# A minibinder against the penicillinase repressor

The target is the penicillinase repressor from Eubacteriales.

Target sequence: MKTRLTKSELAVMEVLWDEGEALTSAEIIQKSKEKEWKDSSVHLLINSLLKKKVVTVAGFKKTTKNYARTFVPVEGKEQFLVGQVIDNKITSDAKKRIYSYIIEKENNPEMIKYVEKLLEERKKELGVKSK

Starting binder: NEDEKIPKEIAKMYKLLKKLREKGKIKLGKEVLKKIDKRYFGEDDGDEELDSKDIKEIYKILKKIIKQL

All structures and outcomes here are computational predictions, untested by experiment.

## The binder's helices and central loop

Round 1 changes the binder by P7->A, F41->L and G46->D, and predicted affinity is much lower. In the starting design, our baseline, P7 rests on target F60 and Y67, F41 lies against target V57 and F60, and G46 forms backbone hydrogen bonds with target N47 and R69. The variant cannot be placed reliably, so its new contacts are unknown.

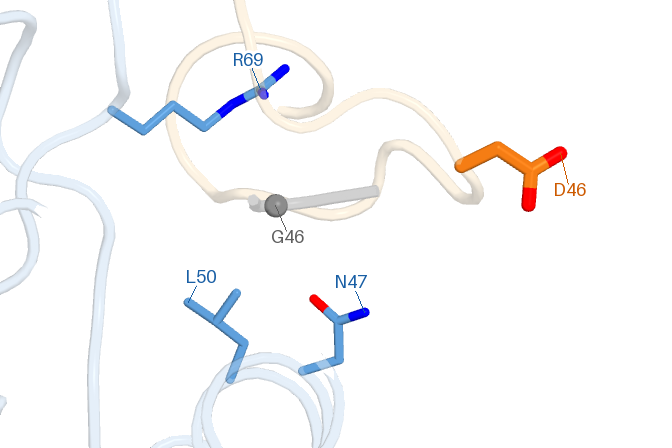
G46->D laid onto the earlier pose near target N47 and R69, with old side chains gray, new ones orange and target residues blue. In every panel, a dashed line is a polar contact in that particular model; the text follows the consensus of the predictions, so the two can differ.

Round 2 tries Y40->H, E48->R and S52->A, leaving predicted affinity about level. Positions 40 and 48 lose backbone hydrogen bonds to target R69, while position 52 still grazes target Y67. New contacts may compensate, including binder Y14 against target V57 and A58. The baseline stays.

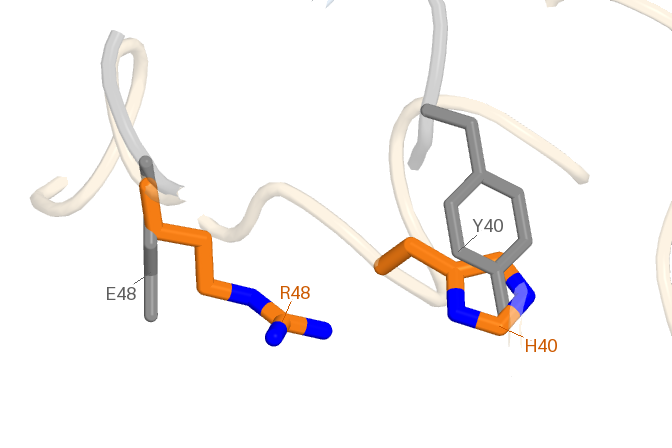
Y40->H and E48->R, with the old binder laid onto the new pose.

With D3->W, E49->N and L50->N in round 3, the modelled interaction gets far weaker. Baseline D3 touches target K62, E49 hydrogen-bonds to target N66, and binder L50 covers target F60 while pairing backbones with target Y67. No dependable pose emerges, but polar asparagine plausibly suits the F60 ring less than leucine does.

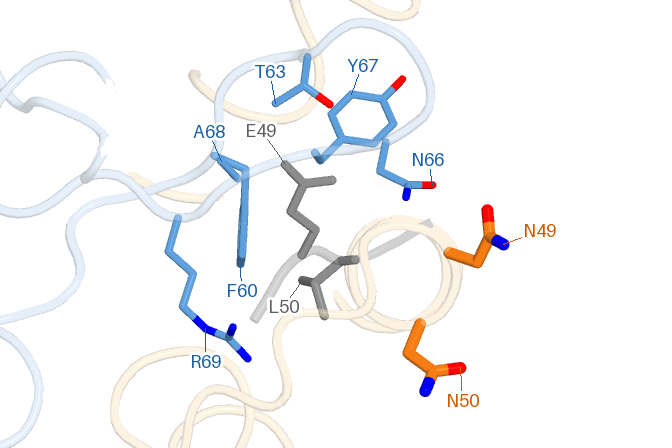
E49->N and L50->N on the earlier pose, near target F60, N66 and Y67.

## Around target L50, K51 and V57

Round 4 brings A11->L, F41->Y and E43->Y, and predicted affinity is sharply lower. A11 only brushes target A58 and G59, whereas E43 lies along target L50 and K51. The changes add a hydroxyl at a hydrophobic contact and remove a negative charge near lysine. Either could matter, though the new arrangement is uncertain.

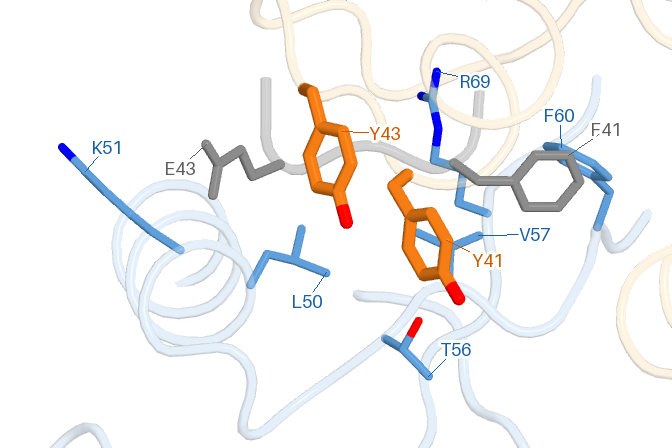
F41->Y and E43->Y on the earlier pose, near target K51, V57 and F60.

In round 5, F41->V, E43->W and D45->G make the modelled interaction much weaker, with no settled pose. Valine may fall short of target V57 and F60, which F41 reaches. Glycine may also loosen the loop where D45 has a backbone hydrogen bond with target R69.

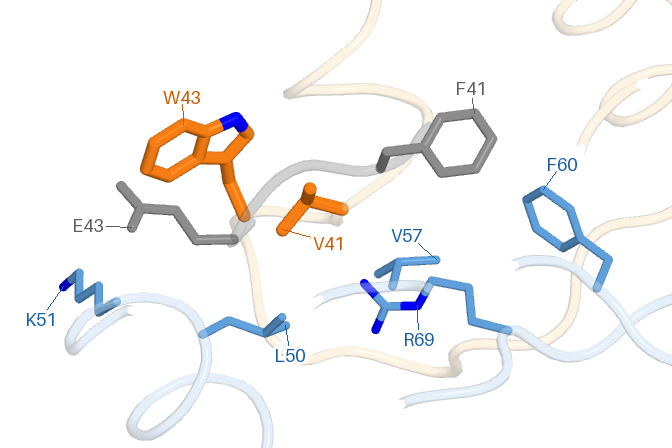
F41->V and E43->W beside target L50, K51, V57 and F60.

## The loop along target N66 to R69

Round 6 combines E43->W, L50->M and S52->D, and predicted affinity is far lower. A bulky ring replaces the glutamate beside target K51, flexible methionine replaces the leucine on target F60, and a charge appears near target Y67. Without a trustworthy pose, their effects cannot be traced.

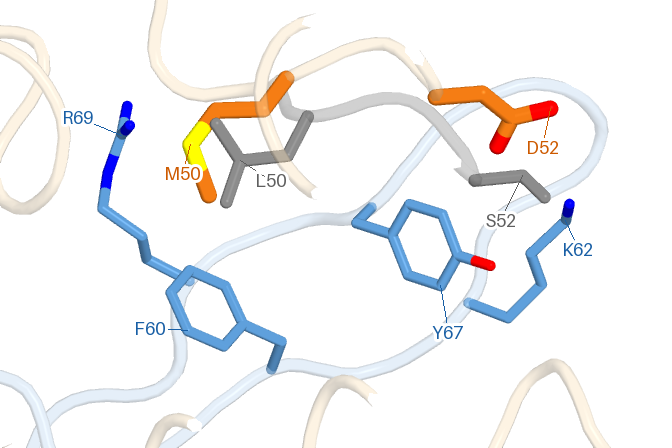
L50->M and S52->D near target F60, K62 and Y67.

E43->Y, G46->D and I55->N follow in round 7, where the modelled interaction gets much weaker. Baseline I55 sits against target F60 and Y67, so asparagine probably removes useful hydrophobic cover from both rings. The variant's placement is unresolved, and the loop changes may contribute.

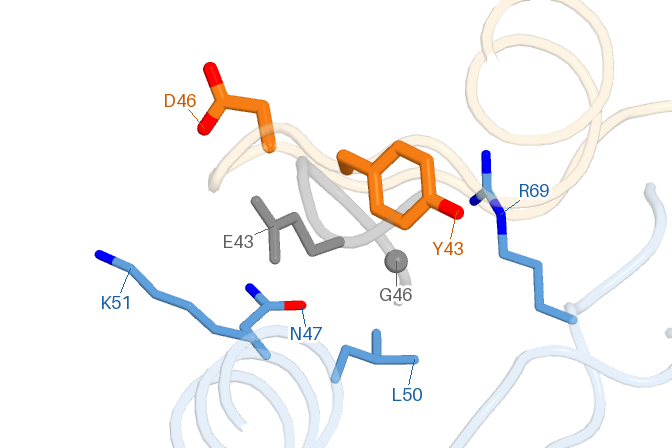
G46->D and E43->Y on the earlier pose, near target N47, K51 and R69.

Round 8 tests A11->K, E43->K and L50->F, giving much lower predicted affinity and no clear binding geometry. Lysine at 43 could repel target K51, and rigid phenylalanine may fit poorly where leucine meets target F60.

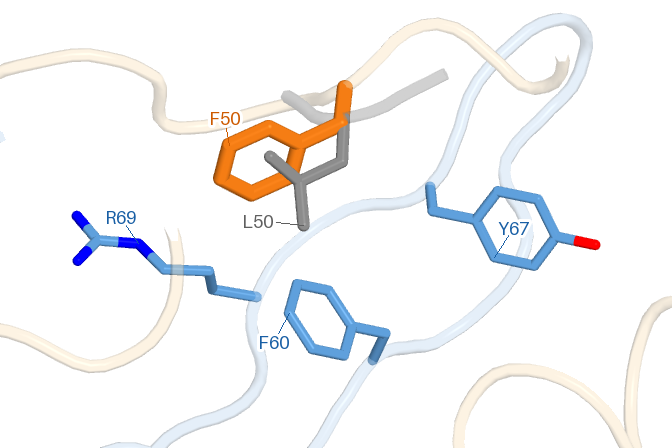
L50->F with target F60, Y67 and R69.

After D3->N, R39->K and G46->T in round 9, the modelled interaction is far weaker. Baseline D3 leans on target K62, and R39 only skims target R69. Branched threonine might distort the backbone that bonds to target N47 and R69, although no reliable structure supports this.

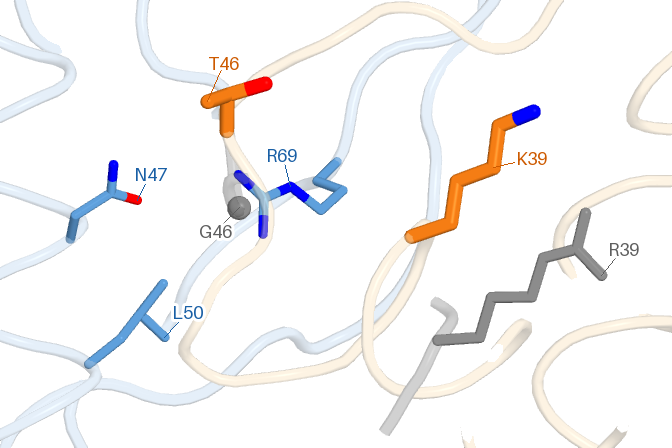
G46->T and R39->K near target N47, L50 and R69.

Round 10 makes R39->H, E43->A and E49->Q, and predicted affinity is much lower. Alanine offers target L50 and K51 less surface than E43, while glutamine removes the charge from a residue bonded to target N66. The pose is too uncertain to single out a cause, and the starting design remains the baseline.

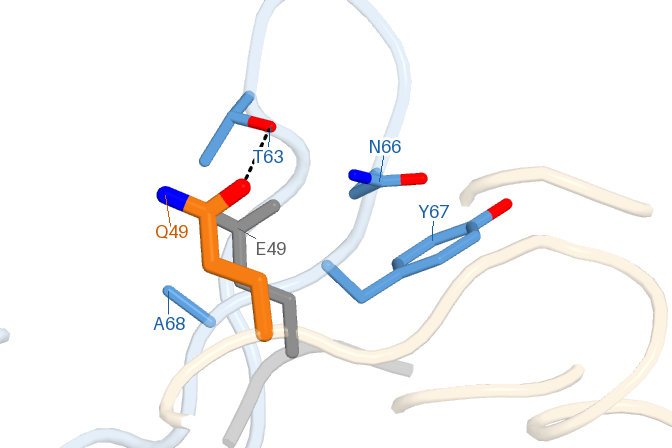
E49->Q beside target T63, N66, Y67 and A68.

## The loop near target H43 and R69

Round 11 combines F41->L, G46->D and E48->N, and the modelled interaction gets far stronger. L41 keeps the contact with target V57, gives up target F60 and gains a backbone hydrogen bond with target R69. Position 46 shifts its backbone bonding from target N47 and R69 to target H43. Where E48 has a backbone hydrogen bond with target R69, N48 pairs with it main chain to main chain and also rests on target F71.

A better-seated loop may explain the gain, despite binder D47 losing its hold on target S25 and H43. Since F41->L and G46->D also appear in round 1, their effect seems to depend on the accompanying change. All three enter the baseline.

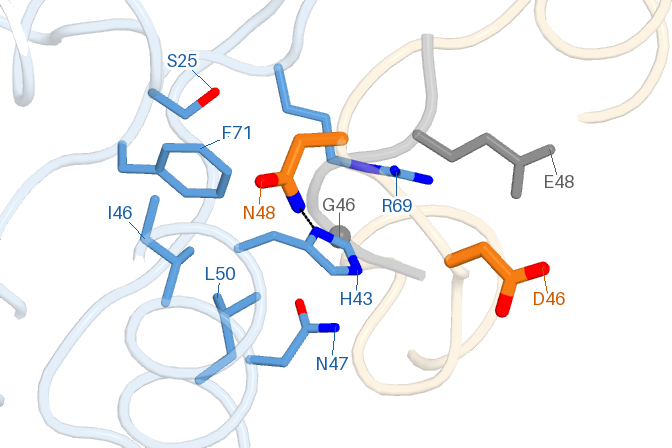
E48->N and G46->D among target H43, N47, R69 and F71.

Round 12 applies E43->I, D47->E and L50->R, and predicted affinity is far lower. Baseline E43 meets target N47, L50 and K51, while D47 makes little contact. Binder L50 now lies against target F60 and R69, so arginine there could bring like charges together, though the variant has no dependable pose.

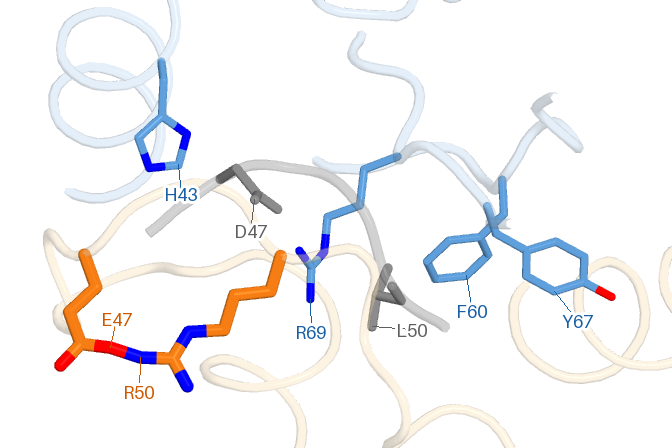
L50->R and D47->E on the earlier pose, near target H43, F60 and R69.

With A11->P, D46->V and E49->R in round 13, the modelled interaction gets much weaker. The new contacts are undefined, but branched valine may disturb the backbone bond to target H43, and arginine may not reproduce the hydrogen bond from E49 to target N66.

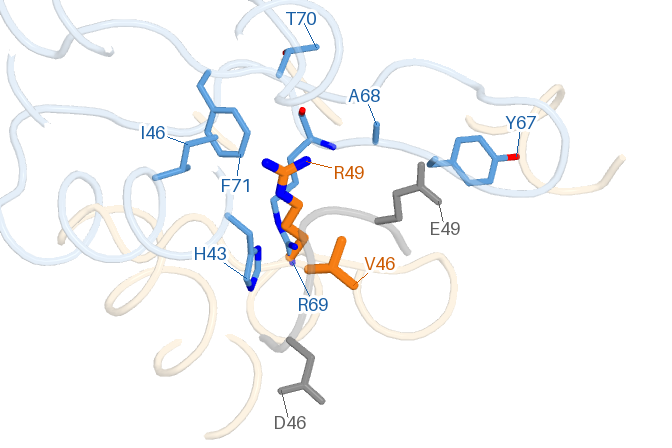
E49->R and D46->V on the earlier pose, near target H43, A68 and R69.

Round 14 introduces R39->D, E49->R and S52->T, and predicted affinity is again much lower. Baseline R39 has a backbone hydrogen bond with target R69, E49 engages target N66 and A68, and S52 hardly reaches target Y67. Either charge reversal could be responsible, but the binder cannot be positioned well enough to tell.

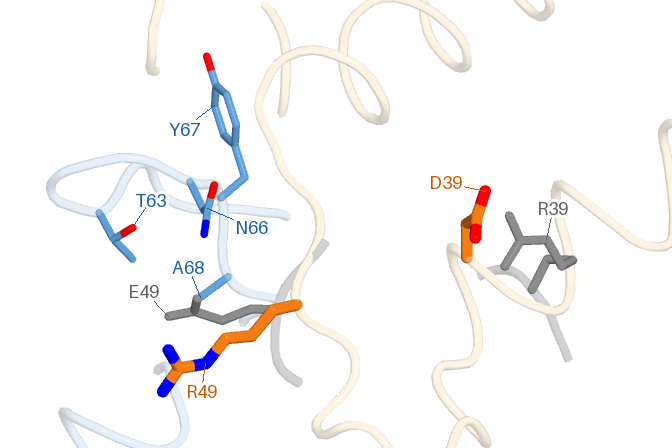
E49->R and R39->D with target T63, N66 and A68.

## The first helix and loop around target F60 and Y67

Round 15 tries P7->A, A11->P and D51->N, and predicted affinity is higher. A7 keeps target Y67 but releases target F60, while P11 settles on target G59 and F60, a stretch that alanine only grazes. N51 stays peripheral. Binder D3 leaves target K62 to lie against target Y67, and binder E4 takes over its backbone bond to that tyrosine.

Proline's compact ring may suit the surface left open by the target's glycine. Yet P7->A and A11->P each appear in much weaker variants, which suggests that the combination matters. All three changes are carried forward.

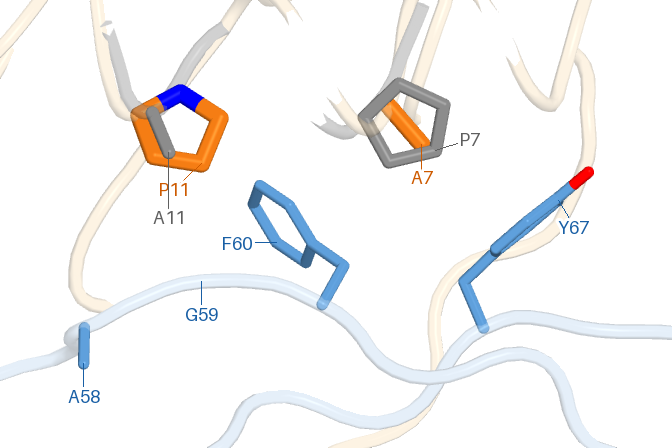
P7->A and A11->P against target G59, F60 and Y67.

In round 16, D47->L, E49->Q and I55->L leave the modelled interaction essentially unchanged. L55 covers target F60 and Y67 as isoleucine does. Position 47 loses a backbone bond to target H43, and position 49 its bond to target N66. The contacts do not explain why this costs so little. The baseline is retained.

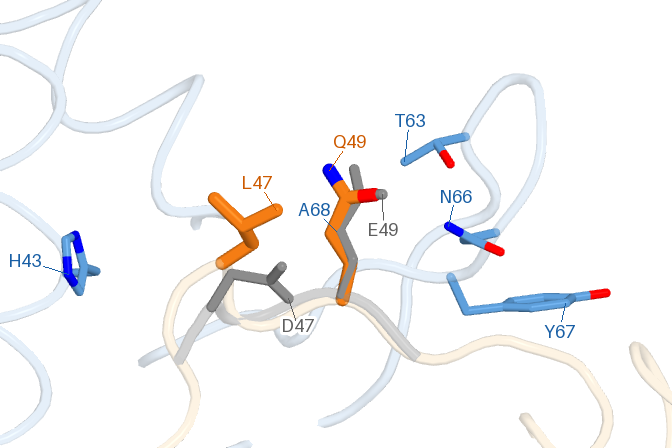
E49->Q and D47->L near target H43, N66 and A68.

Round 17 makes A7->V, E43->N and N48->S, with about the same predicted affinity. V7 reaches target F60 as well as Y67, but N43 lets go of target L50 and K51, and S48 loses the hold on target H43, R69 and F71. New contacts, such as a hydrogen bond from binder E49 to target T63, may offset this. The changes are not kept.

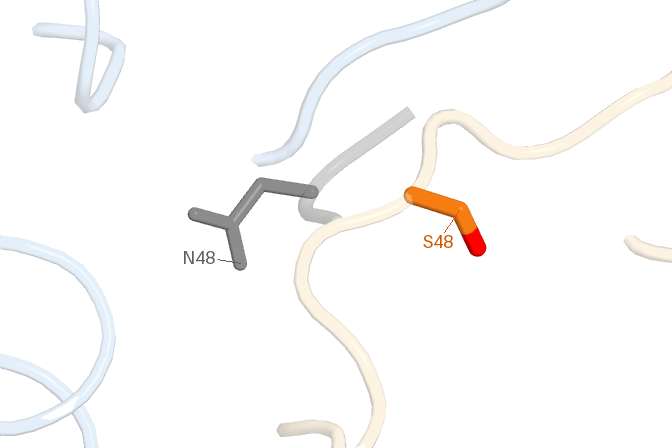
N48->S, with the old binder laid onto the new pose.

Round 18 brings D3->N, P11->L and E43->Y, and the modelled interaction gets far weaker. In the baseline these positions meet target Y67, target G59 and F60, and target N47, L50 and K51, respectively. Larger side chains at 11 and 43 may crowd their sites, though no reliable pose shows it.

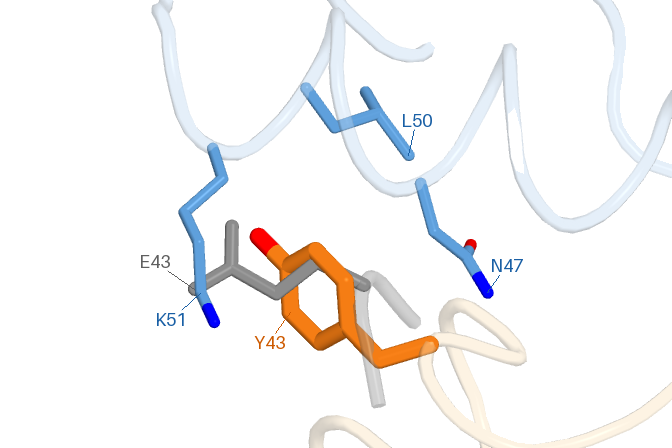
E43->Y beside target N47, L50 and K51.

## The whole interface

The best design comes from round 15 and has far higher predicted affinity than the start. It carries P7->A, A11->P, F41->L, G46->D, E48->N and D51->N.

Final binder: NEDEKIAKEIPKMYKLLKKLREKGKIKLGKEVLKKIDKRYLGEDDDDNELNSKDIKEIYKILKKIIKQL

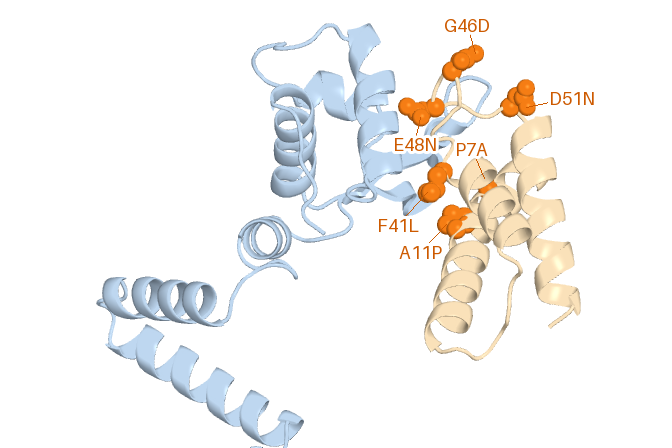
The final complex, with the target pale blue, the binder pale orange and side chains that differ from the start as orange spheres.

The predictions favor nonpolar cover for target F60 and Y67, supplied by binder A7, I10, P11, L50 and I55, with valine tolerated at 7 and leucine at 55. Binder Y40 and L41 extend that cover to target V57. They also favor a polar, acidic loop: binder N48 and L50 pair backbones with target R69 and Y67, while binder D44 and D45 form salt bridges with target K51 and R69. Neutral polar residues can serve at binder positions 43, 48 and 49.

The binder changes to avoid are replacement of L50, bulky or positive residues at 43, valine or threonine at 46, arginine at 49 and asparagine at 55. Each occurs only in variants with much lower predicted affinity, though always alongside other changes, so these cautions remain inferences.